User: The target is a four-helix bundle protein from Akkermansia: MSRDARTTDQMVQAARSGKQNIAEGSMASVTSRETEIKLTNVARASLEELLLDYEDYLRTRNLRLWEKDSPESLFMRKASRRYEHSEWFLNLALSRNDEVFANMAVCLIHQAGFLLKKQLDVL

The starting design is a 66-residue minibinder: KKERKKERKKERAREIRWGLLKIVFILIFELIPALLNGDPQAIRKLISSLRKKAQEVVSVVKAEEQ

Structure prediction before any mutation:
């Protein structure tokens, strides 16, 4: 248990120790923490833009955008938690029709946004 | 004839954009476990890819407007 936490810290510190090697491959690696905050906020901005793109696809195709508390959204969040990291879940999503697929993407965007915000709280 | 060509161009652009959004789905799906596991190299790589794909979507919209 504490070994897992130490291993994580050692990975972070190993990345920081190798920042001089990484610095040649990155313009903004002067402060690892500052870089991670900027990258996280870029990801959040990108996700917000992509959310609008998925919603626009649904709207322009006269497909329904599931409300956050709709039975479909609740079921989808439950299903995605059960199959999280599963290639099976990905293949299932890709086999769905456009309405279901786009709404699944909206669900994942919200989940990723939540995790990115939690990451900012720790940084 | 001209109107038909414009309409087909718009349809093609929408299909290209949708294809990009399918790739974006895969990137977001992979980003979630990277965030949960705290894998900074995977997170950085996936964020870079996601940003690039988001920019490609904008480029498709701009190309259609030309």
């Amino acid at each position: 248990m504490s070994r897992d936490a130490r291993t994580t810290d050692q990975m972070v510190q190993a990345a920081r120790s190798g920042k001089q090697n990484i610095a040649e491959g990155s313009m903004a690696s002067v402060t690892s923490r500052e870089t991670e905050i900027k990258l996280t906020n870029v990801a959040r901005a990108s996700l917000e833009e992509l959310l609008l793109d998925y919603e626009d696809y649904l709207r322009t195709r006269n497909l329904r955008l599931w409300e956050k508390d709709s039975p479909e959204s609740l079921f989808m969040r439950k299903a995605s938690r059960r199959y999280e990291h599963s290639e099976w879940f990905l293949n299932l999503a890709l086999s769905r029709n456009d309405e279901v697929f786009a709404n699944m993407a909206v669900c994942l965007i919200h989940q990723a946004g939540f995790l990115l915000k939690k990451q900012l709280d720790v940084l | 004839k001209k109107e038909r060509k414009k309409e087909r161009k718009k349809e093609r652009a929408r299909e290209i954009r949708w294809g990009l959004l399918k790739i974006v789905f895969i990137l977001i799906f992979e980003l979630i476990p990277a965030l949960l596991n705290g894998d900074p190299q995977a997170i950085r790589k996936l964020i870079s890819s996601l940003r690039k794909k988001a920019q490609e979507v904008v480029s498709v919209v701009k190309a259609e407007e030309q």

How does it sit?

Model: Every structure and outcome here is predicted, not measured. The binder's first helix lays Trp18, Leu21, Val24, Phe25, Ile28, Phe29, Ile32 and Leu35 along a largely hydrophobic target surface. Its second helix adds contacts from Arg44 to Ala54. Swapped residues are always the binder's, and the partners they touch are the target's.

User: What about Leu35 to Trp with Leu50 to Asn?

Model: Leu35 rests on Leu115 and Leu116, and binder Leu50 on target Leu47 and Leu50. The mutant is expected to reduce affinity sharply. No reliable pose emerges, so crowding by tryptophan and burial of polar asparagine are only possibilities.

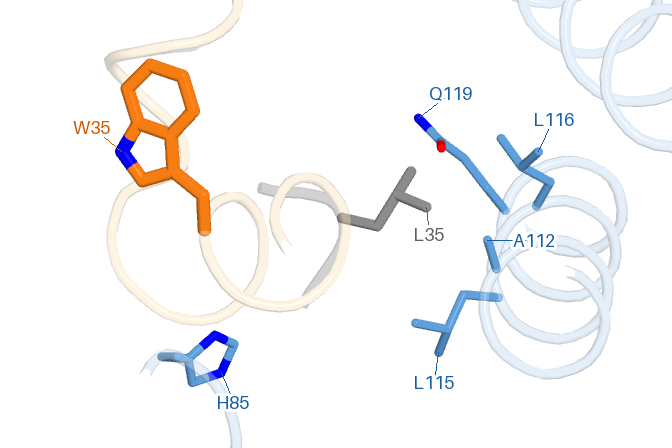
Leu35 to Trp, overlaid on the earlier pose near target Leu115 and Leu116, with the old side chain gray, the new orange and target residues blue. Here and below, any dashes link polar atoms that lie close in one sampled model; a bond that most other predictions lack is treated as absent in the text.

User: And Phe29 to Leu, Ile43 to Gln and Arg44 to Ala?

Model: Phe29 contacts His85, Ser86, Phe89, Leu90 and Leu108. Ile43 grazes Gln119, while Arg44 pairs with Glu36 and touches Leu39. This mutant outperforms the start in silico and becomes the working design. Leu29 keeps all those partners but His85, and Gln43 hydrogen-bonds to Gln119, perhaps offsetting the salt bridge Ala44 cannot make.

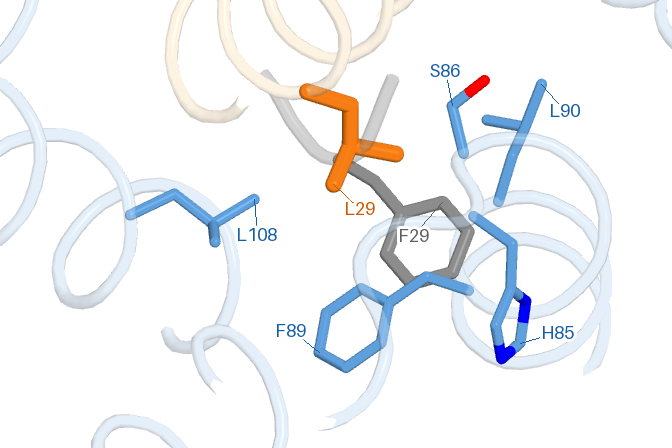
Phe29 to Leu beside target Phe89, Leu90 and Leu108.

User: Phe25 to Leu, Ile26 to Tyr and Leu35 to Asn?

Model: Phe25 nestles among Leu90, Ala93, Phe101, Met104, Ala105 and Leu108. Ile26 touches Leu90, and Leu35 its leucine pair. The combination is predicted to be very harmful. It has no dependable placement, possibly because leucine underfills the ring's pocket and asparagine sacrifices hydrophobic contact.

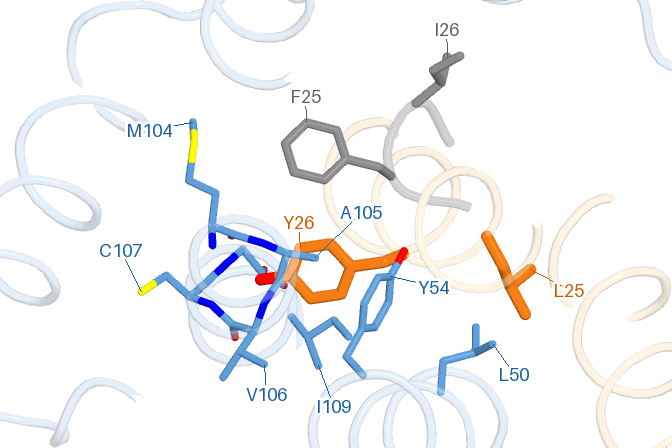
Phe25 to Leu and Ile26 to Tyr, overlaid on the earlier pose near target Met104 and Leu108.

User: How about Arg14 to Ile and Leu36 to Lys?

Model: Arg14 brushes Arg61, and Leu36 lies against Leu115. These swaps are expected to enhance affinity and join the working design. Ile14 meets the ring of Tyr57, Lys36 still reaches Leu115, and binder Glu11 gains a salt bridge to Arg61, though binder Arg17 loses one to Asp53. The added hydrophobic contact may contribute.

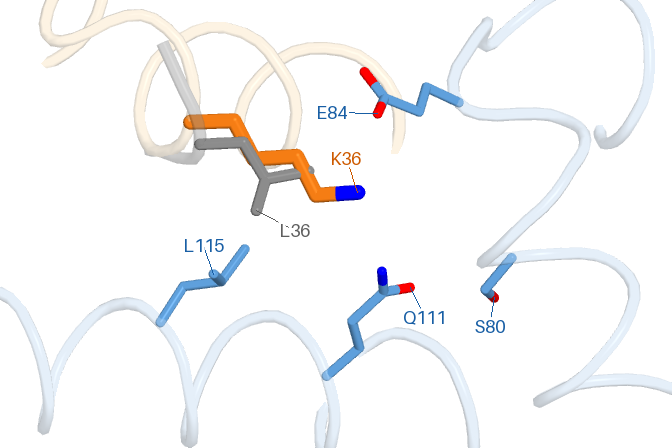
Leu36 to Lys near target Glu84 and Leu115.

User: Phe25 to Asp, Ile26 to Ala and Leu50 to Asp?

Model: Phe25 fills its pocket, Ile26 now skims Leu90, and binder Leu50 meets target Leu47 and Leu50. In silico, the mutant underperforms severely. No convincing pose remains, plausibly because burying carboxylates among nonpolar side chains is costly.

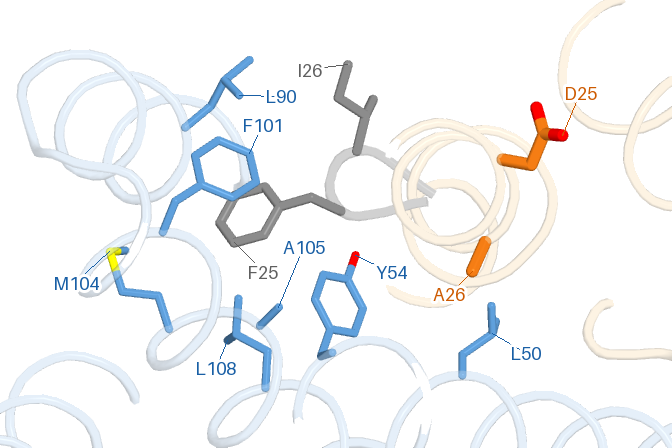
Phe25 to Asp and Ile26 to Ala, overlaid on the earlier pose near target Leu90 and Phe101.

User: What do Val24 to Tyr and Leu35 to Tyr do?

Model: Val24 sits against target Leu50 and Tyr54, and Leu35 against Leu115 and Leu116. The pair is expected to reduce affinity greatly. The pose is unresolved; the rings may be too bulky for sites that hold smaller aliphatic groups.

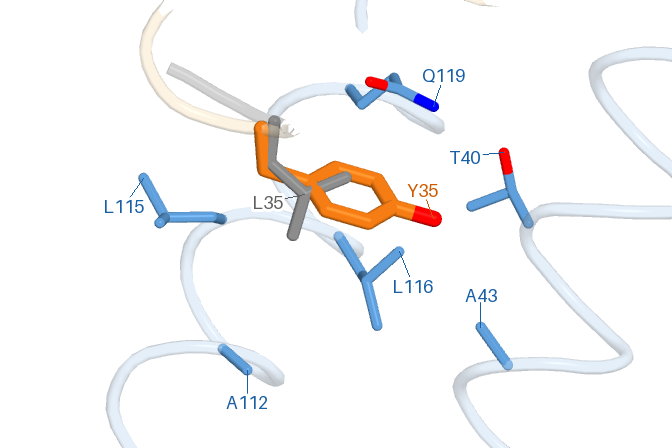
Leu35 to Tyr, overlaid on the earlier pose near target Leu115 and Leu116.

User: Glu15 to Tyr, Arg17 to Tyr and Val24 to Thr?

Model: Glu15 and Arg17 form salt bridges with Arg61 and Asp56, while Val24 touches target Leu50 and Tyr54. Together the swaps are predicted to be strongly harmful. Both bridges vanish, and Thr24 hydrogen-bonds to Tyr54 while binder Phe25 loses its backbone bond to that residue. The new hydroxyl may compete for it.

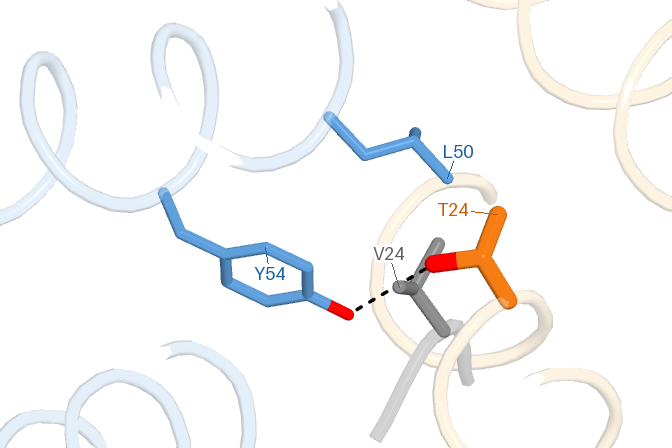
Val24 to Thr beside target Leu50 and Tyr54.

User: Glu11 to Tyr, Phe25 to Leu and Ile47 to Tyr?

Model: Glu11 pairs with Arg61, Phe25 occupies its pocket, and Ile47 covers Leu39, Val42 and Ala43. This mutant underperforms by a wide margin in silico. Without a trustworthy pose, a lost charge pair, an underfilled pocket and crowding all remain candidate causes.

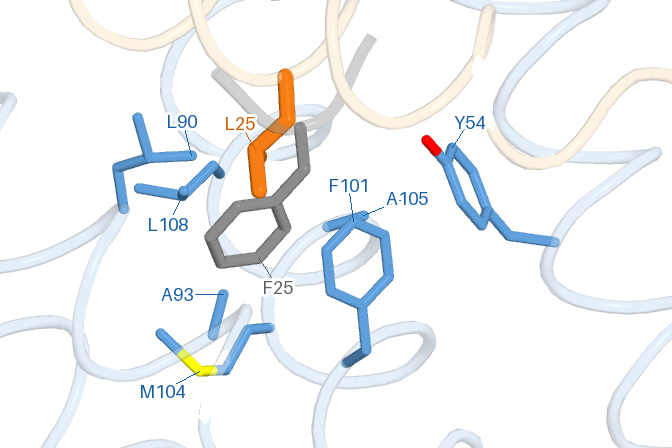
Phe25 to Leu amid target Leu90, Phe101 and Met104.

User: What about Glu15 to Pro, Lys36 to Ile and Gln43 to Glu?

Model: The old residues contact Arg61, Leu115 and Gln119, respectively. The swaps are expected to reduce affinity substantially. The binder shifts, with Pro15 losing steady contact and Ile36 only grazing Leu115, although Glu43 keeps the hydrogen bond. Proline may distort the first helix.

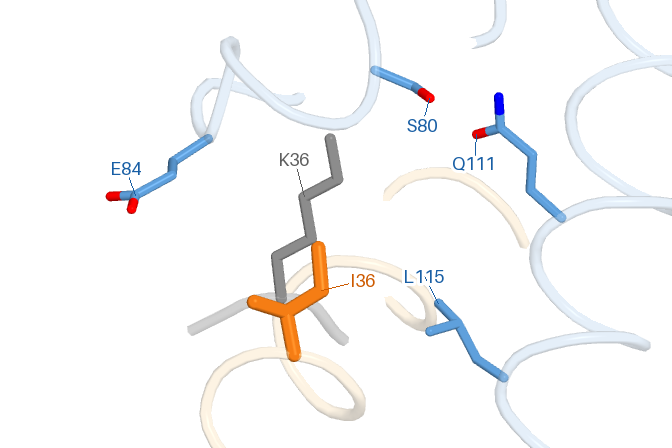
Lys36 to Ile near target Gln111 and Leu115.

User: Leu29 to His with Leu35 to Glu?

Model: Leu29 lies against Ser86, Phe89, Leu90 and Leu108, and Leu35 against its leucine pair. The mutant is predicted to be highly harmful. It cannot be placed reliably, perhaps because both swaps put polar groups onto oily patches.

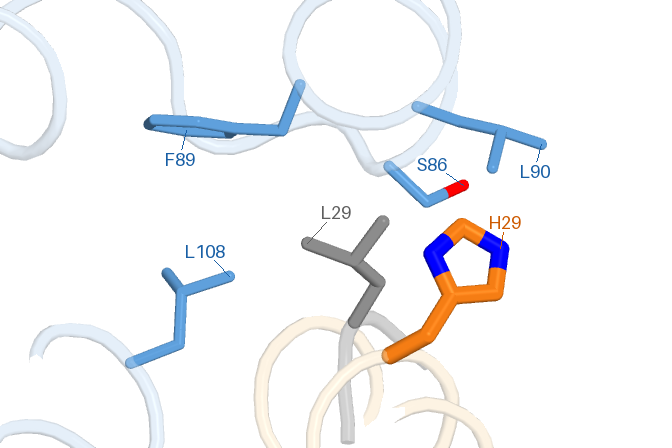
Leu29 to His, overlaid on the earlier pose near target Phe89 and Leu90.

User: Arg17 to Lys, Trp18 to Phe and Val57 to Ala?

Model: Arg17 pairs with Asp56, Trp18 spans Tyr54, Tyr57, Asp98, Phe101 and Ala102, and second-helix Val57 touches Asp53. In silico this set greatly underperforms the working design. Lys17 bridges to Asp53 instead, Phe18 misses Tyr54 and Ala102, and Ala57 disengages. The smaller side chains probably loosen the interface.

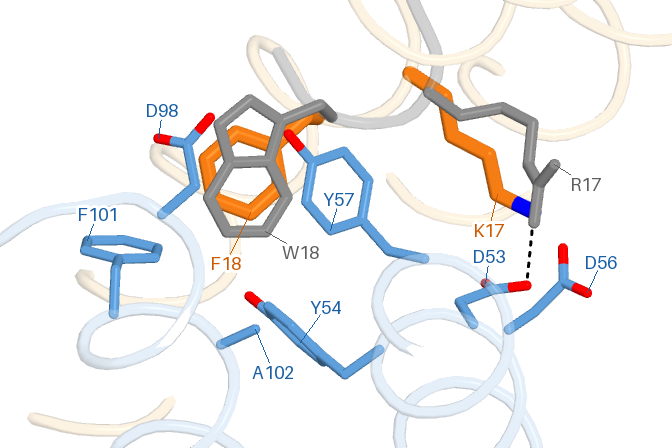
Trp18 to Phe and Arg17 to Lys near target Asp53, Tyr57 and Phe101.

User: And Glu15 to Pro, Val24 to Leu and Leu29 to Met?

Model: Glu15 bridges to Arg61, Val24 meets target Leu50 and Tyr54, and Leu29 covers the Phe89 patch. This trio is expected to reduce affinity markedly. No clear pose results; proline could disrupt the helix, or the longer side chains could fit poorly.

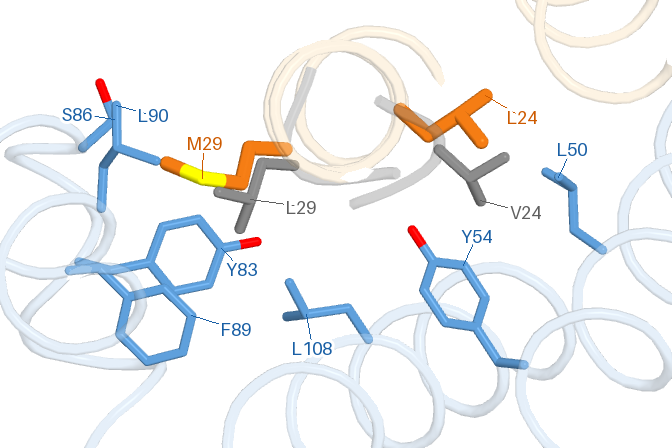
Leu29 to Met and Val24 to Leu near target Tyr54 and Phe89.

User: Ile28 to Leu, Pro40 to Ile and Ile47 to Thr?

Model: Ile28 contacts Leu47, Leu108 and Ile109, Pro40 brushes Glu36, and Ile47 covers Leu39, Val42 and Ala43. The mutant is predicted to be harmful. Ile40 settles against Glu36, but Leu28 loses target Leu47 and Thr47 loses Leu39, suggesting that thinner hydrophobic packing outweighs the gain.

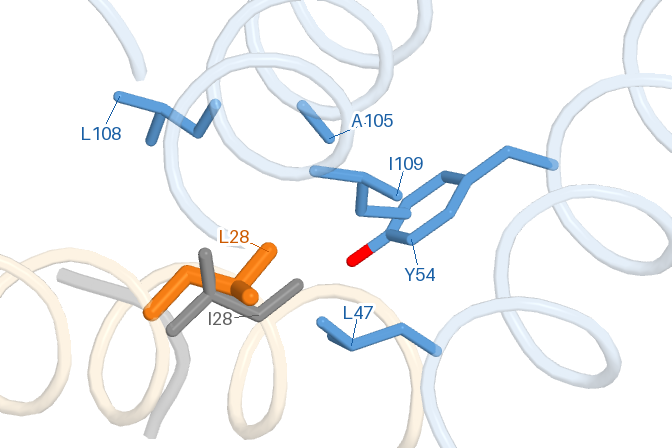
Ile28 to Leu among target Leu47, Leu108 and Ile109.

User: How about Arg17 to Ile, Lys36 to Arg and Val57 to Ile?

Model: Arg17 pairs with Asp56, Lys36 leans on Leu115, and Val57 on Asp53. Predicted to be helpful, these swaps enter the working design. Arg36 and Ile57 keep the same partners, while Ile17 has no steady one. The contacts do not explain the gain.

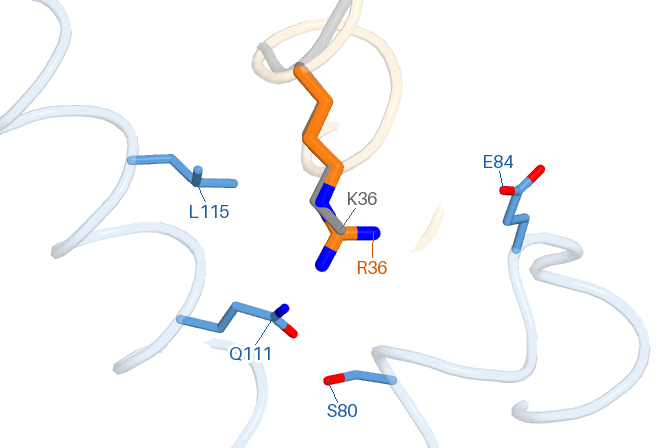
Lys36 to Arg near target Glu84 and Leu115.

User: Glu15 to Asp and Arg51 to Leu?

Model: Glu15 now only grazes Arg61, and Arg51 skims Val42 and Ser46. The mutant underperforms heavily in silico. Asp15 gains a salt bridge to Arg61 and Leu51 brushes Ser46, but the binder moves, which may matter more than the new bridge.

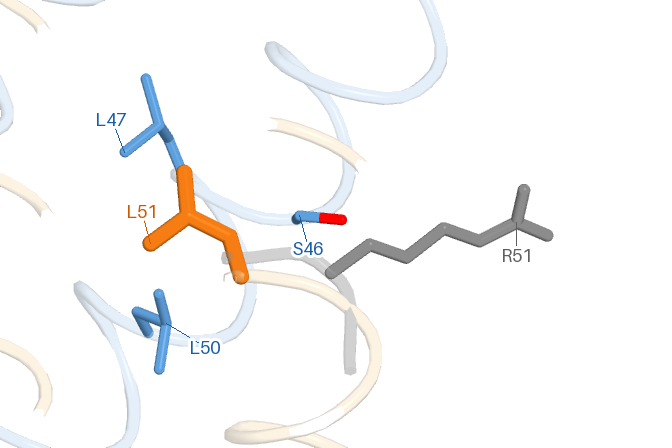
Arg51 to Leu near target Ser46, with the old binder overlaid on the new pose.

User: Lys5 to Glu, Ile28 to Leu and Gln55 to Lys?

Model: Only Ile28 has steady partners, now Leu108 and Ile109. The mutant is expected to reduce affinity. Leu28 keeps both and the other two stay unengaged, but binder Trp18 loses Tyr54 and binder Ile47 loses Val42. Leucine's different branching may subtly alter the fit, though no mutant isolates it.

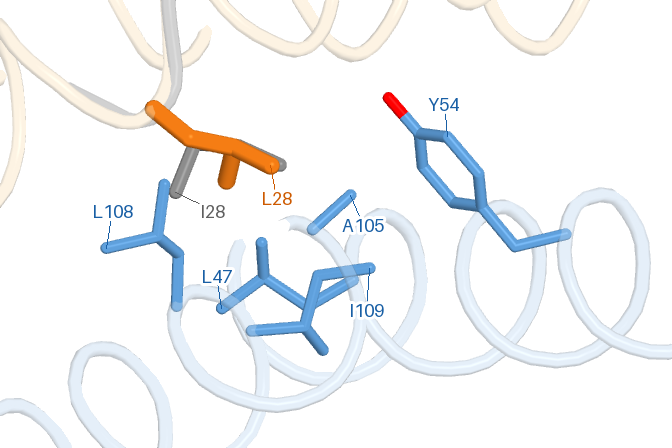
Ile28 to Leu near target Leu108 and Ile109, with the old binder overlaid on the new pose.

User: Which design is best overall?

Model: The working design, which far outperforms the start in silico. It carries Arg14 to Ile, Arg17 to Ile, Phe29 to Leu, Leu36 to Arg, Ile43 to Gln, Arg44 to Ala and Val57 to Ile.

Its sequence is: KKERKKERKKERAIEIIWGLLKIVFILILELIPALRNGDPQAQAKLISSLRKKAQEIVSVVKAEEQ

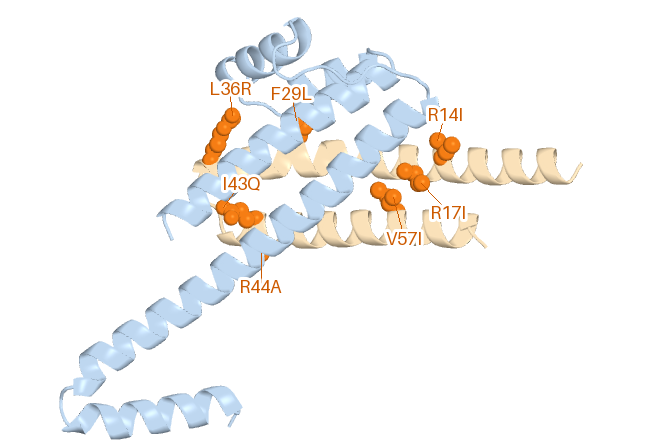
The final complex, with the target pale blue, the binder pale orange and side chains that differ from the start as orange spheres.

User: What does this target want from a binder?

Model: Because swaps came in groups, individual preferences are inferences. The predictions favor a hydrophobic first-helix face, with large aromatics at Trp18 and Phe25 around target Phe101, compact Val24, and aliphatic Ile14, Leu21, Ile28, Leu29, Ile32 and Leu35. Binder Ile47, Leu50 and Ile57 support it from the second helix. At the edges they favor polar residues: Glu11 pairing with target Arg61, Gln43 bonding to target Gln119, and a long, basic side chain at binder position 36.

They disfavor polar or charged groups on the hydrophobic face, smaller residues at binder positions 18 and 25, bulky rings at 24, 35 and 47, leucine at 28, and proline at 15 within the first helix.